The target is a ubiquitin from the archaeon Acidianus; the sequence shown may be one domain of the protein. Its binding site spans several strands, their adjoining loops and a short helix.

Target sequence: MTKVILLGPLSQTFGFKEKEIQANTLFDIINAVDSGKHILIDGEKIRSGFIILIDGIDSRLYSNANIKQDSVISIIPVNHGG

The binder is an antibody Fv, with heavy (VH) and light (VL) variable domains.

Starting design: VH: EVQLVESGGGLVQPGGSLRLSCAASGFYTEYVVTHWVRQAPGKGLEWVASISIIDGSTSYADSVKGRFTISADTSKNTAYLQMNSLRAEDTAVYYCARSLVGGPYYPSPFQYWGQGTLVTVSS VL: DIQMTQSPSSLSASVGDRVTITCRASQSIGSYLAWYQQKPGKAPKLLIYSKDNLMSGVPSRFSGSRSGTDFTLTISSLQPEDFATYYCQQADSKSPTPTFGQGTKVEIK

Computed backbone of the complex, before any changes:
Amino acid sequence: MTKVILLGPLSQTFGFKEKEIQANTLFDIINAVDSGKHILIDGEKIRSGFIILIDGIDSRLYSNANIKQDSVISIIPVNHGG
Amino acid sequence: EVQLVESGGGLVQPGGSLRLSCAASGFYTEYVVTHWVRQAPGKGLEWVASISIIDGSTSYADSVKGRFTISADTSKNTAYLQMNSLRAEDTAVYYCARSLVGGPYYPSPFQYWGQGTLVTVSS
Amino acid sequence: DIQMTQSPSSLSASVGDRVTITCRASQSIGSYLAWYQQKPGKAPKLLIYSKDNLMSGVPSRFSGSRSGTDFTLTISSLQPEDFATYYCQQADSKSPTPTFGQGTKVEIK
Repeated sequence: MTKVILLGPLSQTFGFKEKEIQANTLFDIINAVDSGKHILIDGEKIRSGFIILIDGIDSRLYSNANIKQDSVISIIPVNHGG
Repeated sequence: EVQLVESGGGLVQPGGSLRLSCAASGFYTEYVVTHWVRQAPGKGLEWVASISIIDGSTSYADSVKGRFTISADTSKNTAYLQMNSLRAEDTAVYYCARSLVGGPYYPSPFQYWGQGTLVTVSS
Repeated sequence: DIQMTQSPSSLSASVGDRVTITCRASQSIGSYLAWYQQKPGKAPKLLIYSKDNLMSGVPSRFSGSRSGTDFTLTISSLQPEDFATYYCQQADSKSPTPTFGQGTKVEIK
């Protein structure tokens, strides 16, 4: 079970701070958290405007994005500044 | 894409002062730690200082405590290193780097790096 | 503070050789060790985090491992572009200060 942690206002938006998800890919994990709300997911891709960490590493820098059963996924909303 | 650009390096006499800037472009989040790492000519990497944006906490290497101050201006997505009482051994390329932090995992490895700014302390 | 002792300080090897670099922590840091590659005139680049996880774009000939407080970076078949200096860094969330090893310069012959 992969642990998902919601940071900032996301925990209030989804009604939980942490959740354990059983899924094989980053997309499937985020889709399960999104639960059809279309906040994190747009069609078949993860929306921009969030930073997703896999064990503390930005998912966009993560090679062979193999998530382990004991991995921690953190979802961070991006605040837009100039 | 996150990009880090250091500025403010130059030639300064011993005892002088210099202020380095690390400007990040792209998006902003408070879930970052900004680090300064220096590298003297022909030498290895030496961590200098860090600032956590979300709580403002700072840490310093013993070699710079009392002389250097790290700070941040979140409205400009910019961190600073104020260097006072400079010595010849402070001569180095100064890199800024960033870690992302979320939940209990902190500090993470330095995922983003600037290209560095040269500080030369010489009479 | 946690001391990171890196060895060797330099080495020369031929293309195709297996190269190993060792980093020893002065106390337990769990798996929280990072490896960086730095080419001359460039900023360091994160290669490996948490002892054995490769970053995006890092060739599979790079690998990391841990035995106790000893961490090893291995290049299974050295290529000309692997000429660089390699640094380990402890990144334990319980340590107040990150520290780098002294570096290992890899020269290709």

Binder residues carry the prefix H: or L:, target residues carry none, and numbering runs sequentially along each chain rather than by an antibody scheme. All structures and outcomes here are computed predictions, and none comes from an experiment. Each step mutates the parent, the best design so far, and is compared with it.

Initially, CDR-H1 lies against Leu7, Ile51, Ile76 and Asn79, while CDR-H3 and CDR-L2 meet around Ile57, Asp58 and Leu61.

Step 1, L:D52N + L:M55L, is predicted to be advantageous. In CDR-L2, L:Met55 packs against Ile57 and Leu61, whereas L:Leu55 covers Leu61 and Tyr62. Position L:52 loses only a faint contact with Lys68. The branched leucine may fit this nonpolar patch better, although neither mutation is tested alone. Both are carried forward.

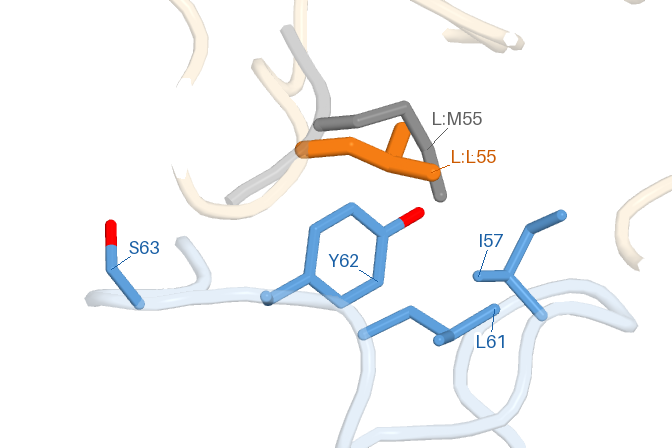
L:M55L beside Ile57, Leu61, Tyr62 and Ser63, with the old side chain gray, the new one orange and target residues blue. Dashes in these pictures mark polar contacts in a single prediction; a bond that most other predictions lack is treated as absent in the text.

With H:G26W + H:P107S + H:S108Y + L:S50V in step 2, the modelled interface deteriorates. In CDR-H3, H:Ser108 hydrogen-bonds to the Gly56 backbone, but the tyrosine finds no lasting contact. H:Trp26 only grazes the target's tail, and neither H:Ser107 nor L:Val50 engages. The lost serine bond is a plausible cause, and the parent is kept.

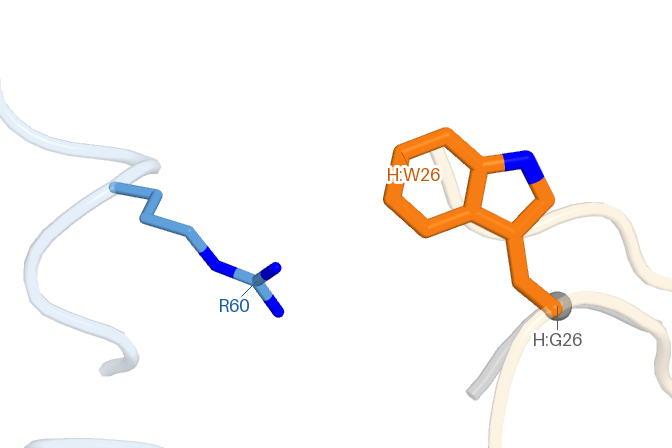
H:G26W, shown with Arg60.

Step 3, H:Q111I + L:S56T, is predicted to bind more weakly. H:Gln111 in CDR-H3 hydrogen-bonds to the backbone of Gly56 and Asp58. Isoleucine has no polar side-chain group and retains only the packing on Ile57; neighboring H:Tyr112 also loses its bond to Asp58. L:Thr56 adds hydrogen bonds along Leu61 to Ser63, apparently too little to compensate.

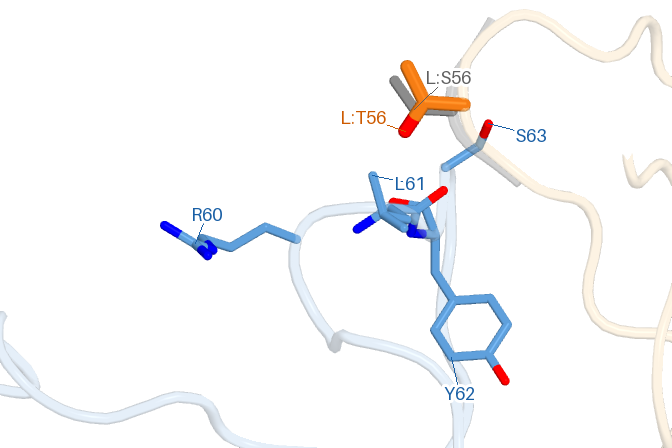
L:S56T with Arg60, Leu61, Tyr62 and Ser63.

In step 4, H:Y28Q + H:Q111G is predicted to be damaging. H:Gln28 in CDR-H1 preserves the main-chain bond to Asn79 but gives up the tyrosine's contact with Gly81. H:Gly111 loses the bonds to Gly56 and Asp58 and scarcely reaches Leu61, which again suggests that these bonds matter.

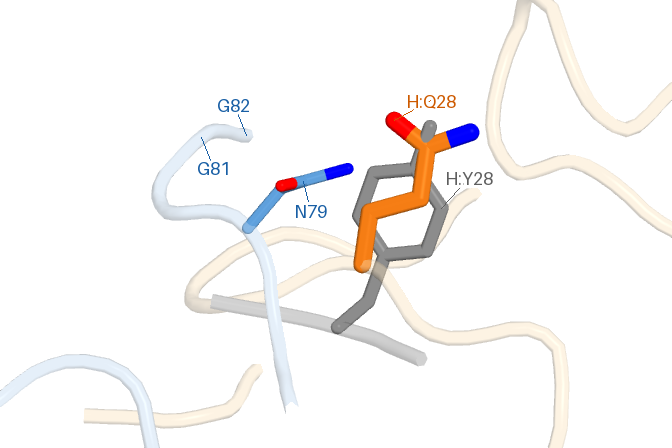
H:Y28Q with Asn79, Gly81 and Gly82.

Step 5 introduces H:Q111N + L:L54G, and the modelled interface improves. The shorter H:Asn111 keeps an amide and its bonds to Gly56 and Asp58, though it no longer packs on Ile57. Where L:Leu54 merely brushes Tyr62, L:Gly54 forms main-chain bonds with Ser63 and Asn64. Glycine's small size and flexibility probably let CDR-L2 settle against this target loop. This design becomes the parent.

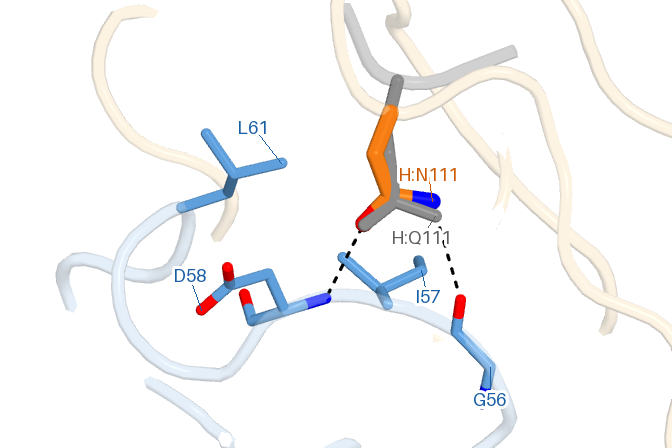
H:Q111N with Gly56, Ile57, Asp58 and Leu61.

Step 6, H:G103Y + L:K51Y, is predicted to be severely damaging. In the parent, H:Gly103 of CDR-H3 sits near Leu7, and the L:Lys51 backbone in CDR-L2 bonds to Lys68. The mutant has no reliably modelled binding position, so crowding by the new rings is only a conjecture.

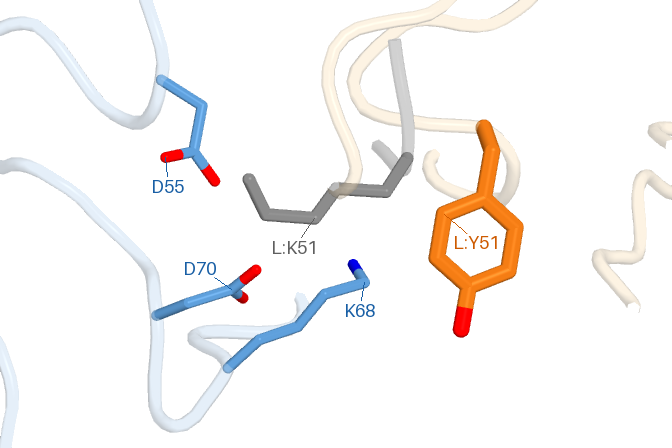
L:K51Y with Asp55, Lys68 and Asp70.

The step 7 variant, H:Y31I + L:L55M, is predicted to bind far more weakly. H:Tyr31 in CDR-H1 packs across Leu7, Gly8, Ile76 and Pro77 and hydrogen-bonds to the Gly8 backbone. Isoleucine, shorter and lacking a hydroxyl, contacts only Ile51 and Ile76, and nearby bonds to Pro77 and Asn79 disappear. L:Met55 loses Leu61. The disruption of CDR-H1 is probably the larger cost.

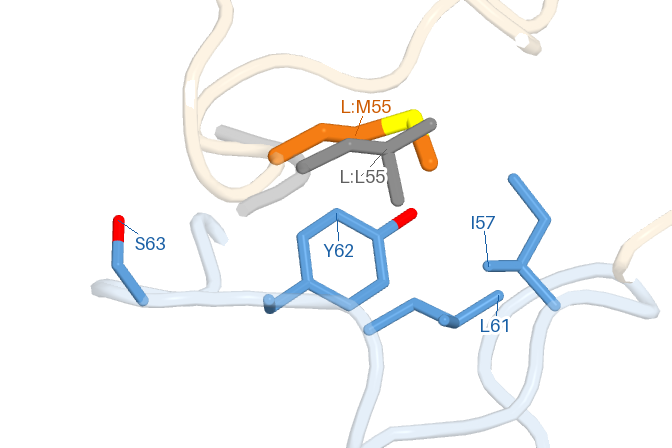
L:L55M with Ile57, Leu61, Tyr62 and Ser63.

For L:K51T + L:S56R in step 8, the modelled interface deteriorates. L:Thr51 still bonds to Lys68, and L:Arg56 keeps the main-chain link to Leu61 while exchanging a bond to Ser63 for bonds to the Arg60 and Tyr62 backbone. These local changes hardly explain the result, but CDR-H3 also loses contacts with Lys3, Ile5 and Gly56.

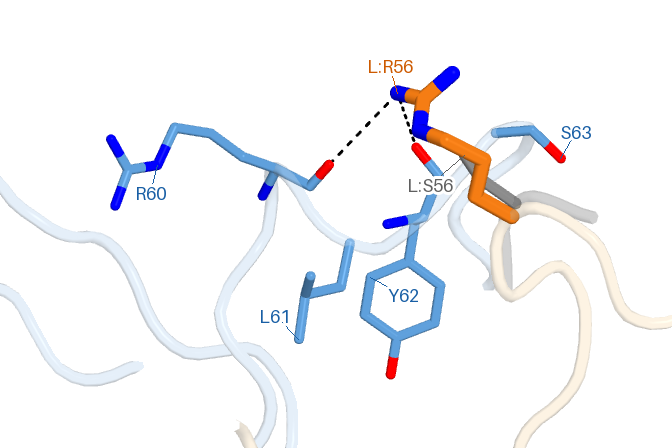
L:S56R with Arg60, Leu61, Tyr62 and Ser63.

Step 9, H:L100G + L:S93G, is predicted to be strongly damaging. H:Leu100 in CDR-H3 rests on Ile51 and Leu53, a hydrophobic surface that glycine leaves largely uncovered. The same loop also lets go of Ser74, Lys3 and Ile5. Position L:93 in CDR-L3 makes no steady contact either way, so the missing leucine is the likelier cause.

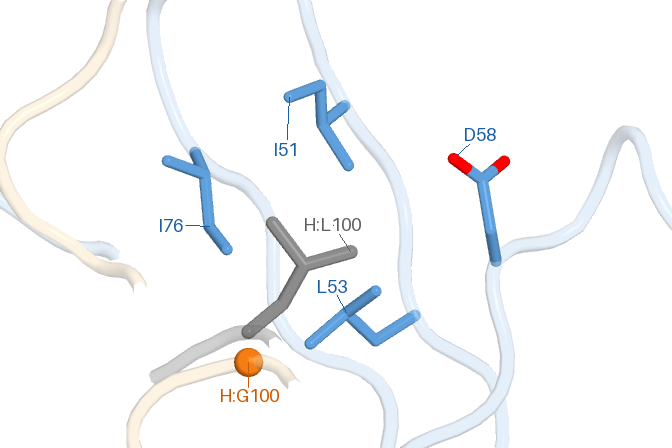
H:L100G with Ile51, Leu53, Asp58 and Ile76.

In step 10, H:N111S + L:L55T is predicted to bind much more weakly. Serine is polar but seems too short to make the asparagine's bonds to Gly56 and Asp58. L:Thr55 keeps Tyr62 but loses the leucine's packing on Ile57 and Leu61, and the adjacent L:Gly54 bonds vanish too.

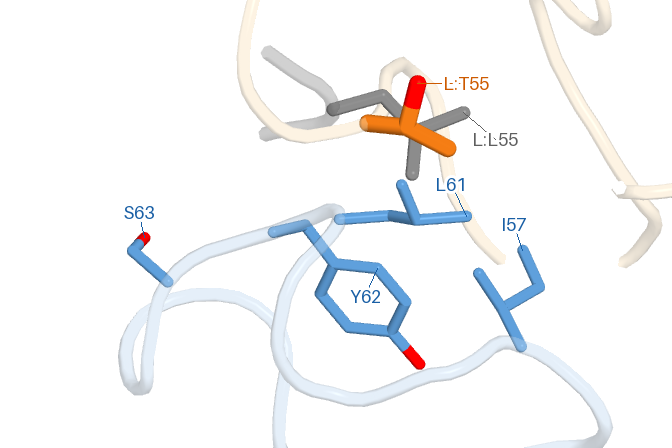
L:L55T with Ile57, Leu61, Tyr62 and Ser63.

With H:Y31V + H:Y112R in step 11, the modelled interface deteriorates sharply. The pair removes the tyrosine that reaches Gly8 and the CDR-H3 tyrosine that bonds to Asp58 and packs on Leu61. Arginine could in principle pair with Asp58, but the complex is too uncertain to assign any new contacts.

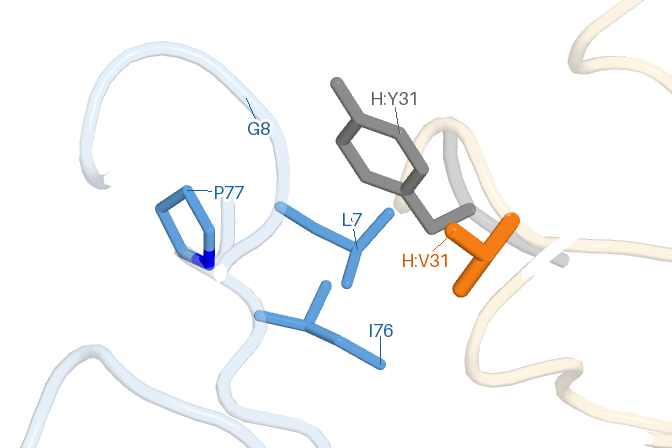
H:Y31V with Leu7, Gly8, Ile76 and Pro77.

Step 12, H:T29R + L:Y49F + L:N52H + L:N53D, is predicted to be damaging. Framework residue L:Phe49 still packs on Ile57, L:His52 trades Tyr62 packing for a bond to Asp55, and L:Asp53 gains a bond to Asn66. In CDR-H1, however, H:Arg29 loses the threonine's bond to the Pro77 backbone, and H:Tyr28 parts from Asn79. These losses may outweigh the gains.

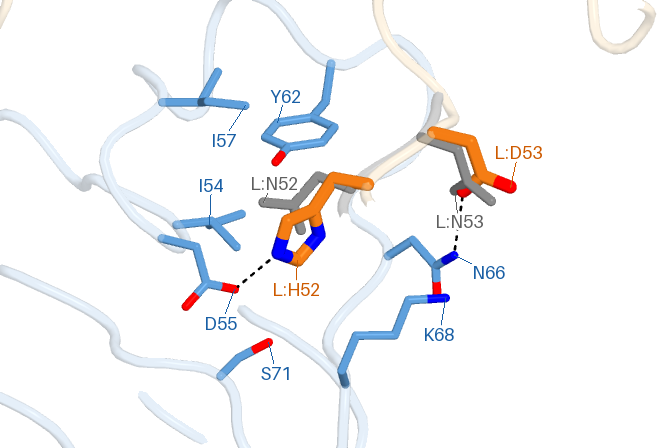
L:N52H + L:N53D with Ile54, Asp55, Ile57, Tyr62, Asn66, Lys68 and Ser71.

In step 13, H:Y28W + L:Y49I + L:N52R + L:G54I is predicted to bind more weakly. H:Trp28 and L:Ile49 preserve their predecessors' contacts, while L:Arg52 moves from Asp55 and Tyr62 to Lys68. L:Ile54 loses the main-chain bonds to Ser63 and Asn64. Leucine also lacks them, suggesting that a bulky residue here holds the loops apart.

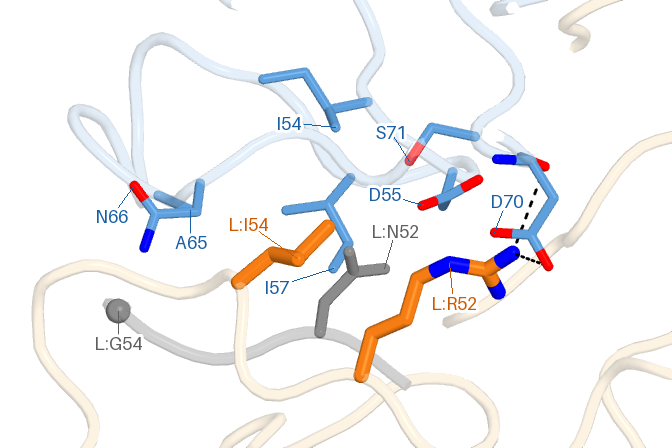
L:N52R + L:G54I with Ile54, Asp55, Ile57, Ala65, Asn66, Asp70 and Ser71.

Step 14 makes H:G103P + H:Y112W, and the modelled interface deteriorates greatly. H:Trp112 packs on Asp58 but loses the tyrosine's hydrogen bond to it and the contact with Leu61. H:Pro103 no longer grazes Leu7 and may distort CDR-H3, since adjacent H:Gly102 loses its bond to Ser74. The step 5 design remains the parent.

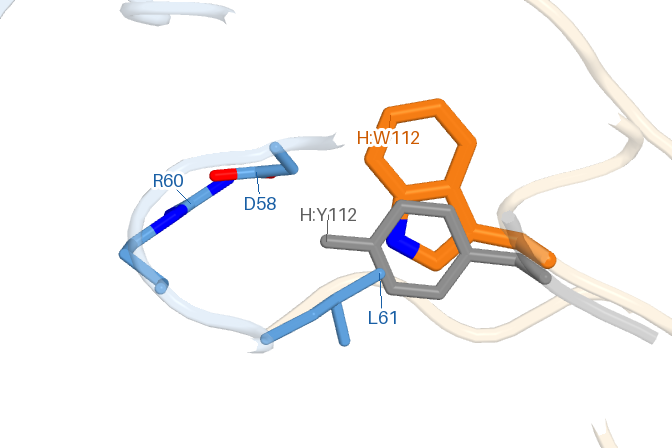
H:Y112W with Asp58, Arg60 and Leu61.

Step 15, H:E30D + H:V32Y + H:Y106L + L:N53S, is predicted to be advantageous. In CDR-H1, H:Asp30 keeps the glutamate's bond to Asn79, and position H:32 makes no steady contact before or after. L:Ser53 remains peripheral. H:Leu106 in CDR-H3 retains Val72 but loses the tyrosine's contacts with Lys3 and Ile5. H:Leu100 gains packing on Asp58, yet the contacts do not clearly explain the improvement. All four mutations enter the parent.

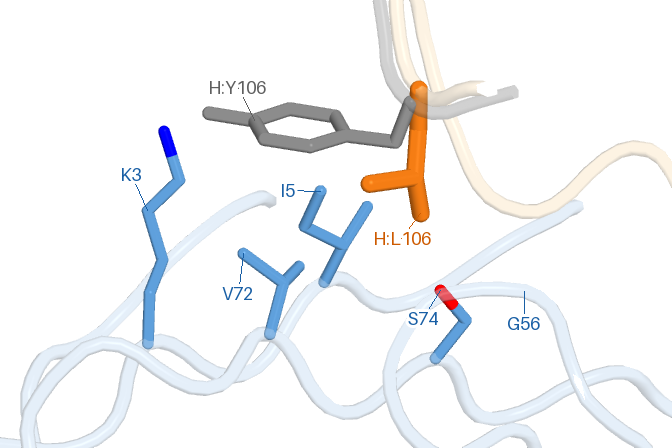
H:Y106L with Lys3, Ile5, Gly56, Val72 and Ser74.

In step 16, H:F27N + L:S56M is predicted to be tolerated, with essentially no change. H:Asn27 in CDR-H1 contacts Val78 in place of the phenylalanine's Ile51. L:Met56 keeps the main-chain bond to Leu61 and adds packing on Tyr62 and Ser63. The effects may be small or may cancel, and the parent is retained.

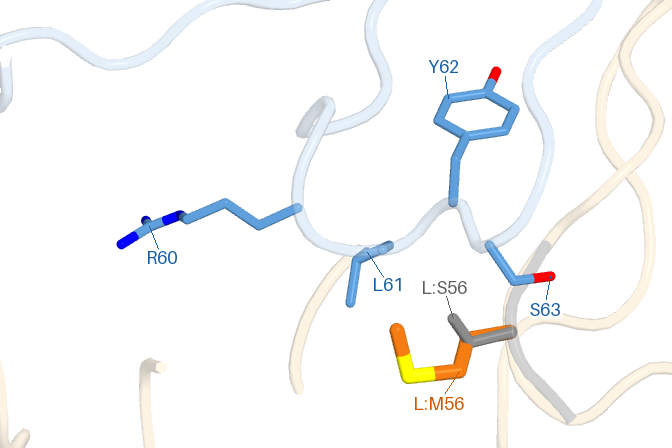
L:S56M with Arg60, Leu61, Tyr62 and Ser63.

The best design is therefore that of step 15, combining H:E30D + H:V32Y + H:Y106L + H:Q111N + L:D52N + L:N53S + L:L54G + L:M55L. Its interface is modelled with confidence, and it is predicted to bind far more tightly than the starting design.

Final design: VH: EVQLVESGGGLVQPGGSLRLSCAASGFYTDYYVTHWVRQAPGKGLEWVASISIIDGSTSYADSVKGRFTISADTSKNTAYLQMNSLRAEDTAVYYCARSLVGGPYLPSPFNYWGQGTLVTVSS VL: DIQMTQSPSSLSASVGDRVTITCRASQSIGSYLAWYQQKPGKAPKLLIYSKNSGLSGVPSRFSGSRSGTDFTLTISSLQPEDFATYYCQQADSKSPTPTFGQGTKVEIK

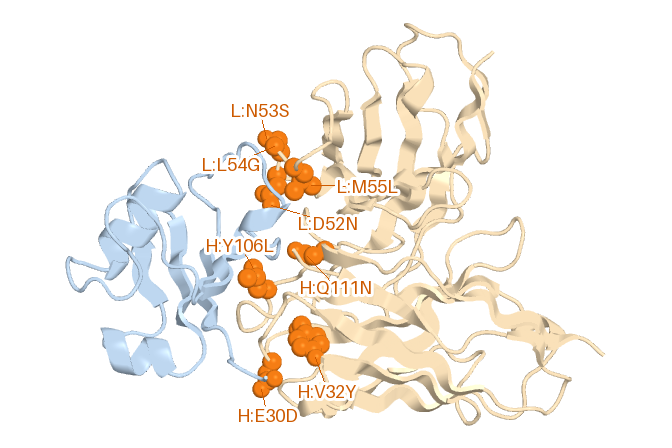
The whole final complex, with the target pale blue, the binder pale orange and side chains that differ from the start as orange spheres.

Because every step combines mutations, the preferences at single positions are inferences. On the target's strands, the predictions favor hydrophobic cover: leucine at H:100 over Leu53, and tyrosine at H:31, packing on Leu7 and Ile76 while bonding to Gly8. Along Gly56 to Leu61, they favor serine at H:108, an amide at H:111 and tyrosine at H:112 for hydrogen bonding, with leucine at L:55 against Leu61 and Tyr62. Main-chain bonds complete the interface, from H:28 to Asn79, from L:56 to Leu61 and, with glycine at L:54, to Ser63 and Asn64.

The predictions disfavor shrinking H:Tyr31 or H:Leu100, removing the H:111 amide, replacing H:Tyr112 or H:Gly103, and adding bulk at L:54. Extra contacts at the edge of the site appear to be no substitute for this central packing and these hydrogen bonds.